# Tuning a minibinder against a halobacterial DUF7344 protein

The target was a DUF7344 domain-containing protein from Halobacteria, possibly a single domain of a longer chain.

Target sequence: MADDRFYRALASSHRRRLLYYLLDHEETTVEELASVLSGWEATTAGTMYETEDRSALRLRLLHSHLPQLAETGLITYDSNAGTVRLEPLHPRVTHVIQQSVEAERPEGLG

Starting binder, 64 residues in three helices: MSEMAMFMIAVEGAIYNYLPPRANRRKVRRIKRRVRRLARRYFEAGEFSNTRELLAEIERIIRA

Backbone model:
Amino acid sequence: MADDRFYRALASSHRRRLLYYLLDHEETTVEELASVLSGWEATTAGTMYETEDRSALRLRLLHSHLPQLAETGLITYDSNAGTVRLEPLHPRVTHVIQQSVEAERPEGLG
Amino acid sequence: MSEMAMFMIAVEGAIYNYLPPRANRRKVRRIKRRVRRLARRYFEAGEFSNTRELLAEIERIIRA
């Protein structure tokens, strides 16, 4: 796995959260990802259900995020089935993903 | 996938903003159950856009 491409993949909050979600689920769909990530962002947007926001995020997943993550070898994206699967990761890589997301959150239960 | 299912998944996604790292699995399951029930109530009432109140209730569930 190329170090530069891996760290560039983590430069986006959407990609960090996508990978973090997959650590817990291993496989999901593009539709579920769009819904989960839009809900995760709800605290900044002020709404939980925005078809336009979810649709825009879905396009960004298809057009940018999923191709970039697949290129790194972190995920496999099956465009025919619409499924996204996390590849087996070295524990050190898993730890970095977890830390990158945990570092962006304030103390959650405060 | 139904509109209700997508809404409920989005609401569950909001939990990630509030959960601490490595939260207790039993507590997380309880939180998810309560949040799912809350999301269904909002959906059935047609309160799709009332996100601020919904998020406040989610935070209260997590902090309880």

The site lay mostly on the target's helices, from Tyr20 to Arg54, with further residues near the C-terminus, including Glu102 and Arg105. Every structure and every effect on binding described here came from computational prediction, not experiment. Each trial mutated the best binder so far, called the baseline. Mutated residues belong to the binder, and the residues they touched belong to the target.

Trial 1. Isoleucine 9, in the first helix, was changed to alanine. It had rested against Glu32, Ser35 and Val36. The mutation was predicted to stabilize the complex greatly and became the baseline. Alanine only grazed those residues, while the binder's Glu12 gained a hydrogen bond to His25 and its Asn17 lost one to the Trp40 backbone. The branched isoleucine had probably kept the helix from settling.

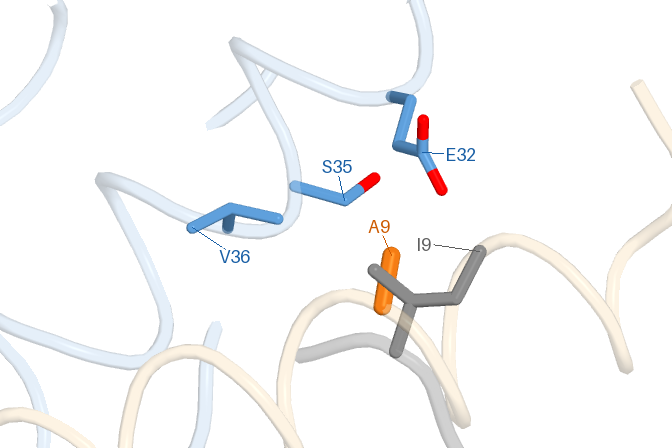
Isoleucine 9 to alanine beside Glu32, Ser35 and Val36, with the old side chain gray, the new one orange and target residues blue. Throughout, dashed lines are the polar contacts of just the one model drawn; only those that persist from model to model count as bonds in the text.

Trial 2. Alanine 14 went to methionine, lysine 32 to tyrosine and leucine 55 to proline. Ala14 had brushed Gly39, Trp40 and Thr43, Lys32 had formed a salt bridge with Asp24, and Leu55 had leaned on Met48. Together they were predicted to destabilize the complex severely. Met14 and Pro55 both reached Met48, but Tyr32 found no lasting partner. The lost salt bridge, crowding at 14 or a proline in the third helix could each have been responsible.

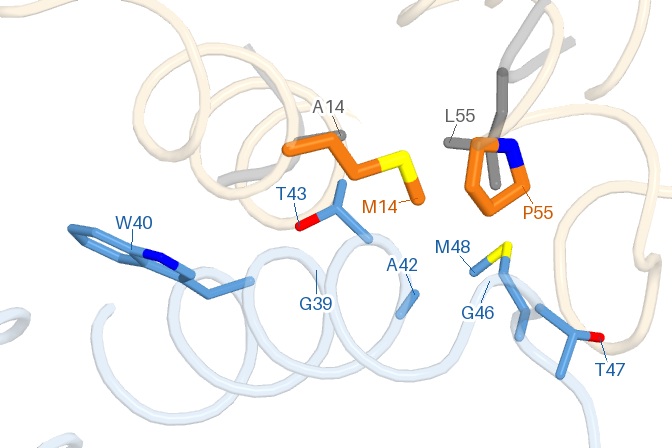
Alanine 14 to methionine and leucine 55 to proline near Gly39, Thr43 and Met48.

Trial 3. Alanine 9 became valine, leucine 54 proline and arginine 63 leucine. The originals had only light contacts: Ala9 with Glu32, Ser35 and Val36, Leu54 with Met48, and Arg63 with Leu109. Predicted stability fell. Val9 pressed on its neighbors much as isoleucine had, and the other two lost touch with the target. Renewed bulk at 9 was a plausible cause, as was the helix-breaking proline.

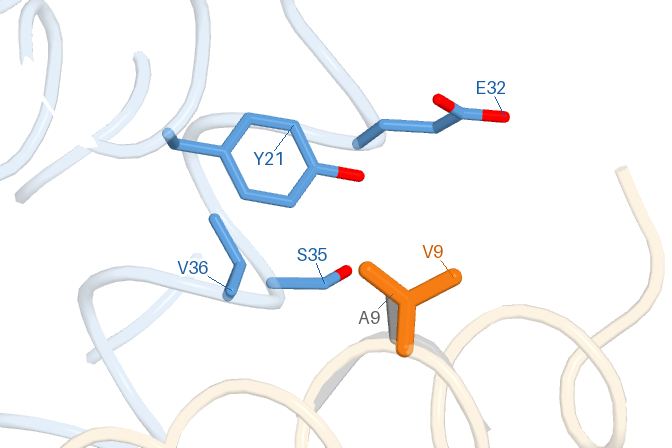
Alanine 9 to valine beside Glu32, Ser35 and Val36.

Trial 4. Methionine 1 was changed to leucine, alanine 10 to arginine and tyrosine 16 to phenylalanine. Met1 had touched Glu31 and Glu32, Ala10 had skimmed the surface around Gly39, and Tyr16 had sat among Tyr20, Tyr21 and Trp40, hydrogen-bonded to Asp24 and His25. A large destabilization was predicted. Leu1 kept its contacts and Arg10 bonded to Ser38 and the Glu50 backbone. Phe16 stayed in place but, lacking a hydroxyl, lost the bonds to Asp24 and His25, which may have been costly.

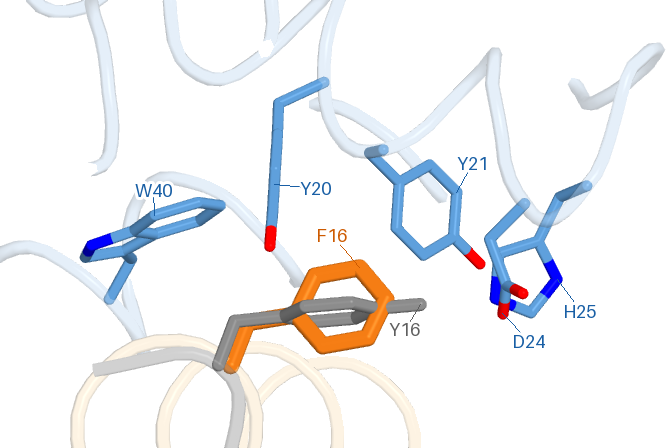
Tyrosine 16 to phenylalanine among Tyr20, Tyr21, Asp24, His25 and Trp40.

Trial 5. Alanine 9, lying lightly against Glu32, Ser35 and Val36, became glutamate. This was predicted to destabilize the complex sharply. Glu9 hydrogen-bonded to Ser35 but brought its negative charge close to Glu32, so repulsion probably compounded the cost of a larger side chain.

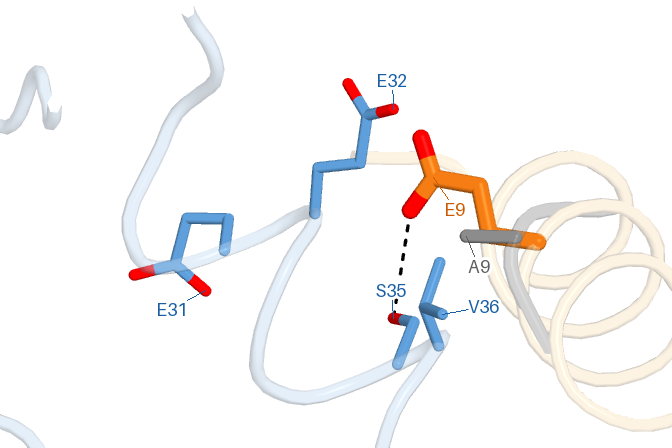
Alanine 9 to glutamate near Glu32 and Ser35.

Trial 6. Methionine 1 went to serine, alanine 10 to phenylalanine and tyrosine 18 to phenylalanine. Met1 had lain against Glu31 and Glu32, Ala10 had hovered near Gly39, and Tyr18 had met Thr43. The set was predicted to stabilize the complex, and all three entered the baseline. Ser1 let go of the target, Phe18 contacted Leu109, and Phe10 covered Ser35, Ser38, Gly39 and Tyr49. A flat ring suits the shallow surface around a glycine, although its own contribution was not isolated.

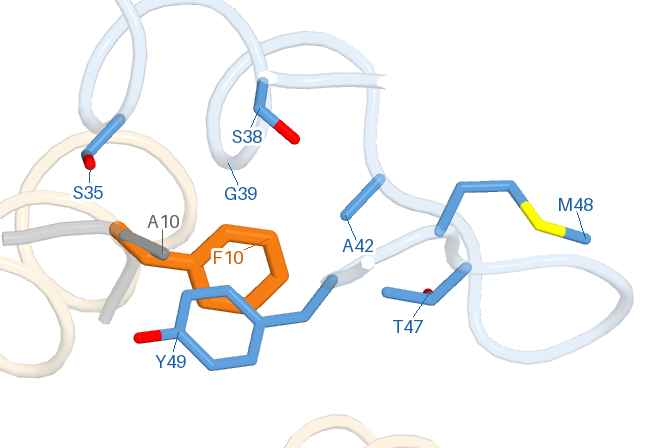
Alanine 10 to phenylalanine over Ser35, Ser38, Gly39 and Tyr49.

Trial 7. Glutamate 59, in the third helix and just within reach of Thr44 and Leu109, became arginine. The predicted complex was much less stable. Arg59 made no lasting contact, the binder shifted, and its Ala9 and Phe10 loosened from Glu32 and Ser35, respectively. The residue's own contacts did not explain so large an effect.

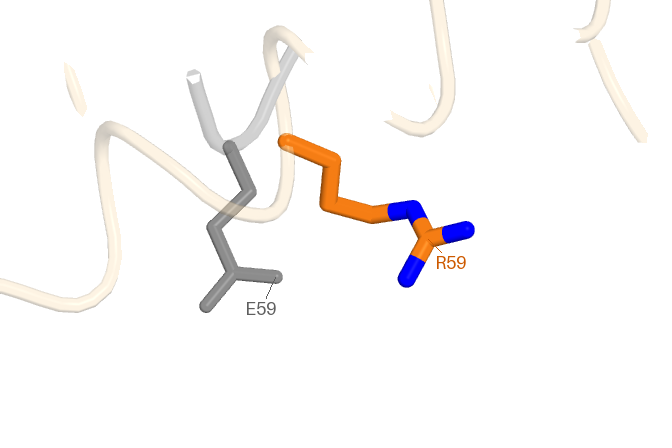
Glutamate 59 to arginine, with the old binder laid onto the new pose and no target residue near enough to draw.

Trial 8. Asparagine 17 was changed to leucine. It had rested on Trp40 and hydrogen-bonded to the backbone of Trp40 and Ala42. This was predicted to destabilize the complex heavily. Leucine touched Trp40, Thr43 and Thr44, but apparently occupied tight space while offering the backbone no polar partner.

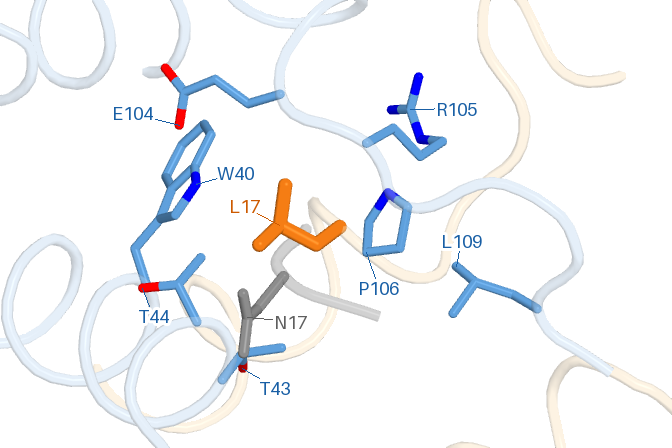
Asparagine 17 to leucine beside Trp40, Thr43 and Thr44.

Trial 9. Phenylalanine 10 became leucine, glutamate 12 aspartate and tyrosine 16 histidine. Phe10 had spanned Ser35, Ser38, Gly39 and Tyr49, Glu12 had touched Tyr21 and bonded to His25, and Tyr16 had met Tyr20 and Trp40. Predicted stability dropped steeply. Leu10 missed Tyr49, Asp12 lost the His25 bond, and His16 no longer reached Tyr20. Each smaller side chain gave something up, and the losses may have accumulated.

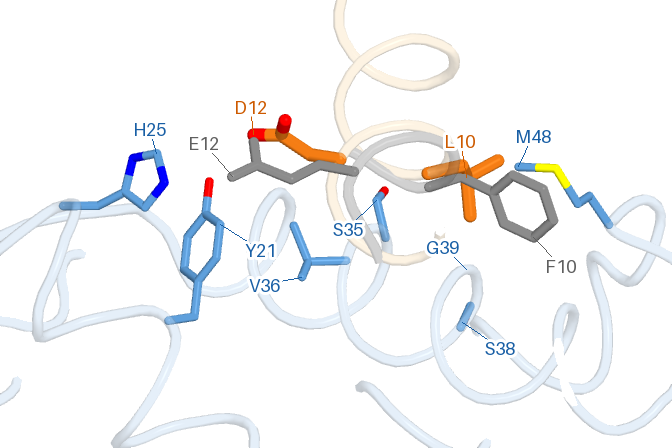
Phenylalanine 10 to leucine and glutamate 12 to aspartate near Tyr21, His25, Ser35 and Gly39.

Trial 10. Asparagine 17, still bonded to the backbone of Trp40 and Ala42, went to glycine. The mutation was predicted to stabilize the complex and was carried into the baseline. Glycine scarcely met Trp40 and Thr43, but the binder's Tyr16 regained a bond to Asp24, lost in trial 6, and its Phe18 settled against Thr43. Room here seemed to be worth more than asparagine's hydrogen bonds.

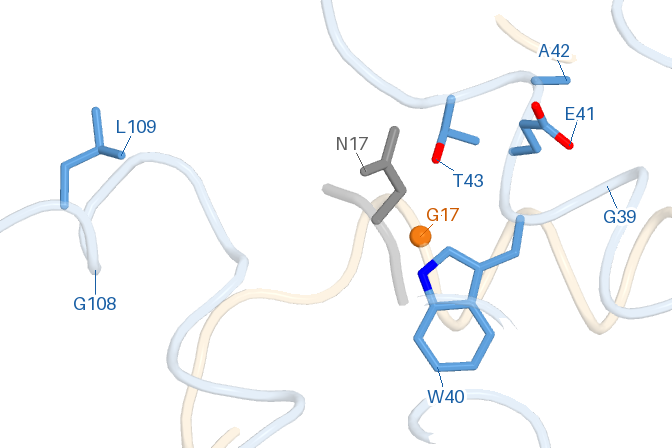
Asparagine 17 to glycine beside Trp40, Ala42 and Thr43.

Trial 11. Glycine 13, which faced Val36, Gly39 and Trp40 with minimal contact, became leucine. The prediction was a severe destabilization. No reliable bound arrangement emerged, so the new contacts were unknown. Most likely the helix passed too close to the target to admit leucine.

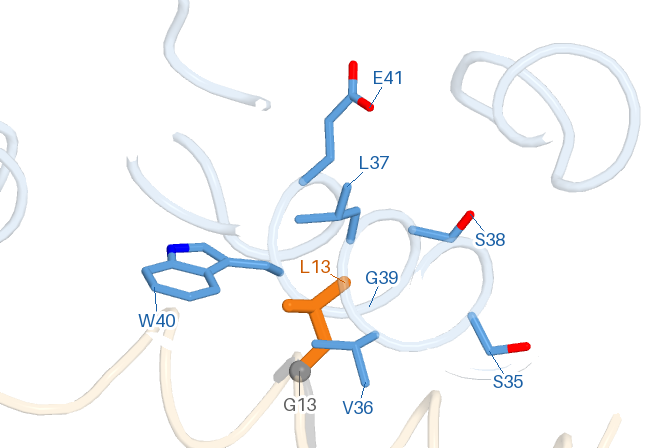
Glycine 13 to leucine, laid onto the earlier design's pose, near Val36, Gly39 and Trp40.

Trial 12. Methionine 6, which lay along Glu31 and Glu32, was changed to valine. Predicted stability was essentially unchanged, and the baseline kept methionine. Valine merely brushed Ser35 and Arg54, suggesting that methionine's contacts contributed little.

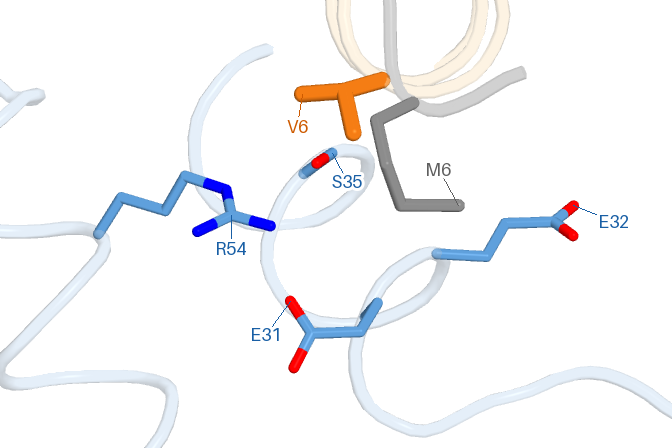
Methionine 6 to valine near Glu31, Glu32, Ser35 and Arg54.

Trial 13. Alanine 14, in faint contact with Gly39, Trp40 and Thr43, became leucine. This was predicted to destabilize the complex. Leucine pressed more firmly on Gly39 and Thr43, but probably crowded a spot sized for a methyl group.

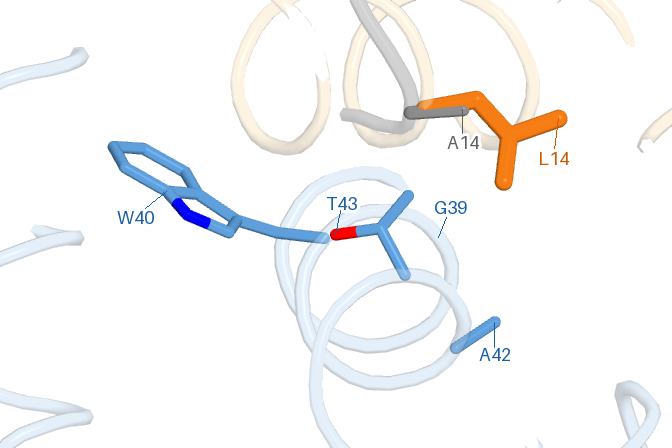
Alanine 14 to leucine against Gly39, Trp40 and Thr43.

Trial 14. Methionine 6 went to glutamine and, in the loop after the first helix, leucine 19 to phenylalanine and proline 20 to serine. Met6 had contacted Glu31 and Glu32, while Leu19 and Pro20 had grazed Arg105 and Glu107, respectively. The complex was predicted to be about as stable as before, so the baseline stood. Phe19 made a backbone hydrogen bond with Arg105, and Gln6 and Ser20 touched the target only lightly. These positions appeared tolerant, unless opposing effects canceled.

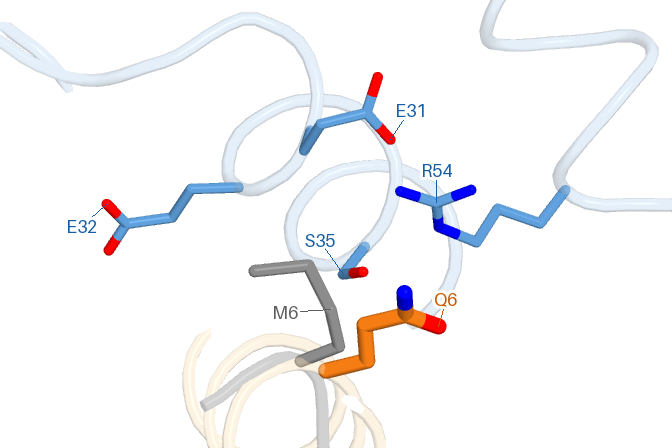
Methionine 6 to glutamine near Glu31, Glu32, Ser35 and Arg54.

Trial 15. Glycine 17, just touching Trp40 and Thr43, was changed to tyrosine. A major loss of stability was predicted. Tyrosine lay against Trp40, Thr43 and Thr44 and made a backbone hydrogen bond with Arg105. As with leucine, the added contacts apparently could not pay for the bulk.

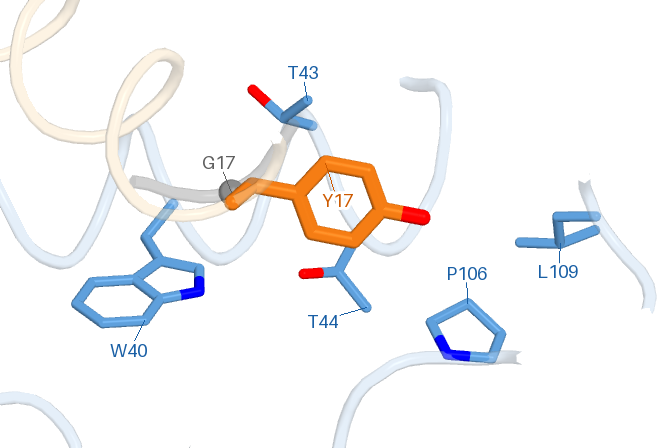
Glycine 17 to tyrosine beside Trp40, Thr43 and Thr44.

Trial 16. Alanine 14, close to Gly39, Trp40 and Thr43, became tyrosine. This was predicted to destabilize the complex strongly. The ring reached Ala42, Thr43 and Met48, and the binder moved, probably because the original arrangement could not hold it.

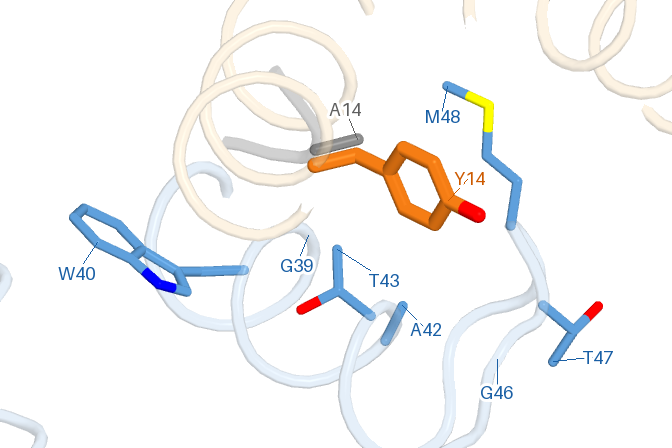
Alanine 14 to tyrosine near Ala42, Thr43 and Met48.

Trial 17. Phenylalanine 10 went to histidine, proline 20 to tryptophan and arginine 52 to tyrosine. Phe10 had covered Ser38 and Gly39, while Pro20 had skimmed Glu107 and Arg52 had skimmed Tyr49. The predicted complex was far less stable. His10 bonded to the backbone of Gly39 and Met48, Trp20 met Val101, Glu102 and Arg105, and Tyr52 engaged Tyr49. However, the binder shifted and its Tyr16 lost Tyr21 and Asp24, perhaps outweighing those gains.

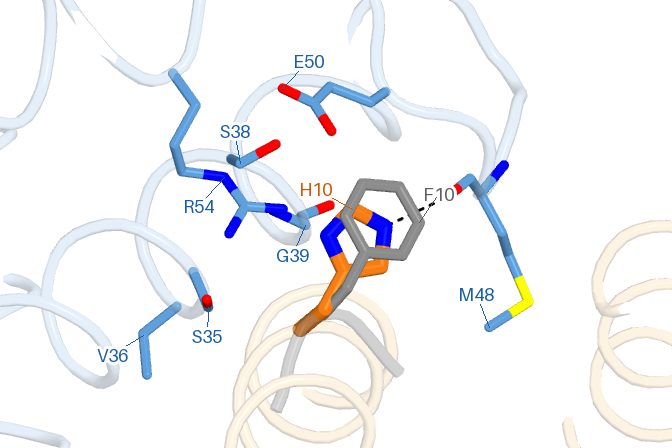
Phenylalanine 10 to histidine near Ser38, Gly39, Met48 and Glu50.

Trial 18. Glutamate 12 became alanine, glycine 17 arginine and leucine 55 alanine. All had made slight contacts: Glu12 with Tyr21 and His25, Gly17 with Trp40 and Thr43, and Leu55 with Ala42 and Thr43. They were predicted to destabilize the complex greatly. Ala12 grazed Val36 and Ala55 lost contact, while Arg17 pushed against Trp40, Thr43 and Thr44 and the binder's Phe18 left Thr43. Earlier results made bulk at 17 the leading suspect.

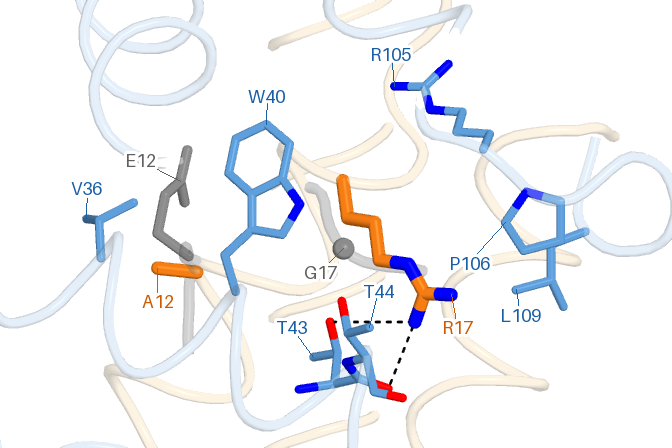
Glycine 17 to arginine and glutamate 12 to alanine near Val36, Trp40, Thr43 and Thr44.

Trial 19. Methionine 6 was changed to lysine, glutamate 12 to aspartate and leucine 55 to alanine. Met6 had rested on Glu31 and Glu32, Glu12 had brushed Tyr21 and His25, and Leu55 had brushed Ala42 and Thr43. Predicted stability declined. Lys6 lay beside the positively charged Arg54, and the two shortened residues lost contact. Since valine and glutamine were tolerated at 6, any cost there probably came from charge.

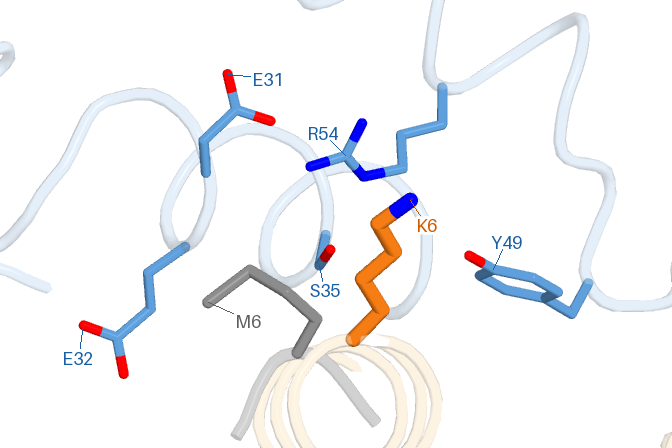
Methionine 6 to lysine near Glu31, Glu32 and Arg54.

The best design was the baseline from trial 10, carrying Ser1, Ala9, Phe10, Gly17 and Phe18. It was predicted to form a far more stable complex than the starting binder, with a confidently modeled interface.

Final sequence: SSEMAMFMAFVEGAIYGFLPPRANRRKVRRIKRRVRRLARRYFEAGEFSNTRELLAEIERIIRA

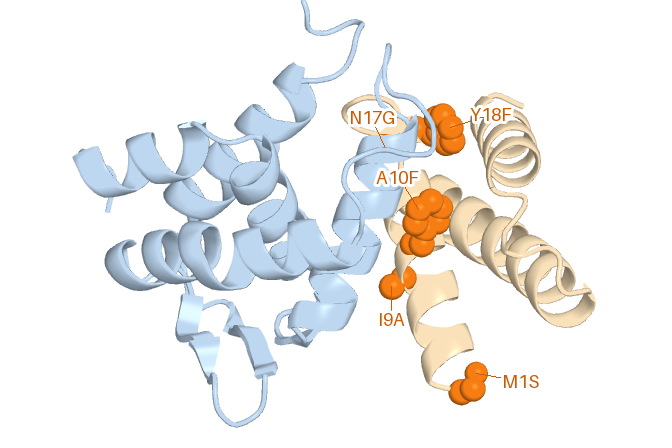
The final complex, with the target pale blue, the binder pale orange and side chains that differ from the start as orange spheres.

Against this target, the predictions favored a first helix with small residues where it ran past Val36, Gly39 and Trp40: alanine at 9 and 14, and glycine at 13 and 17. Aromatic residues on the binder supplied much of the contact. Tyr16 sat among the target's Tyr20, Tyr21 and Trp40 and bonded to Asp24 and His25, Phe10 covered Ser38 and Gly39, and Phe18 met Thr43, although none of the three was tested alone. At the edges, the binder's Pro21 rested on Glu102, Arg105 and Glu107, and position 6 accepted several uncharged side chains.

The predictions disfavored bulk at the four small positions, even when it added contacts, along with a negative charge beside the target's Glu32 and arginine at binder position 59. Less certainly, they argued against a positive charge near the target's Arg54, prolines in the binder's third helix and removal of the Tyr16 hydroxyl.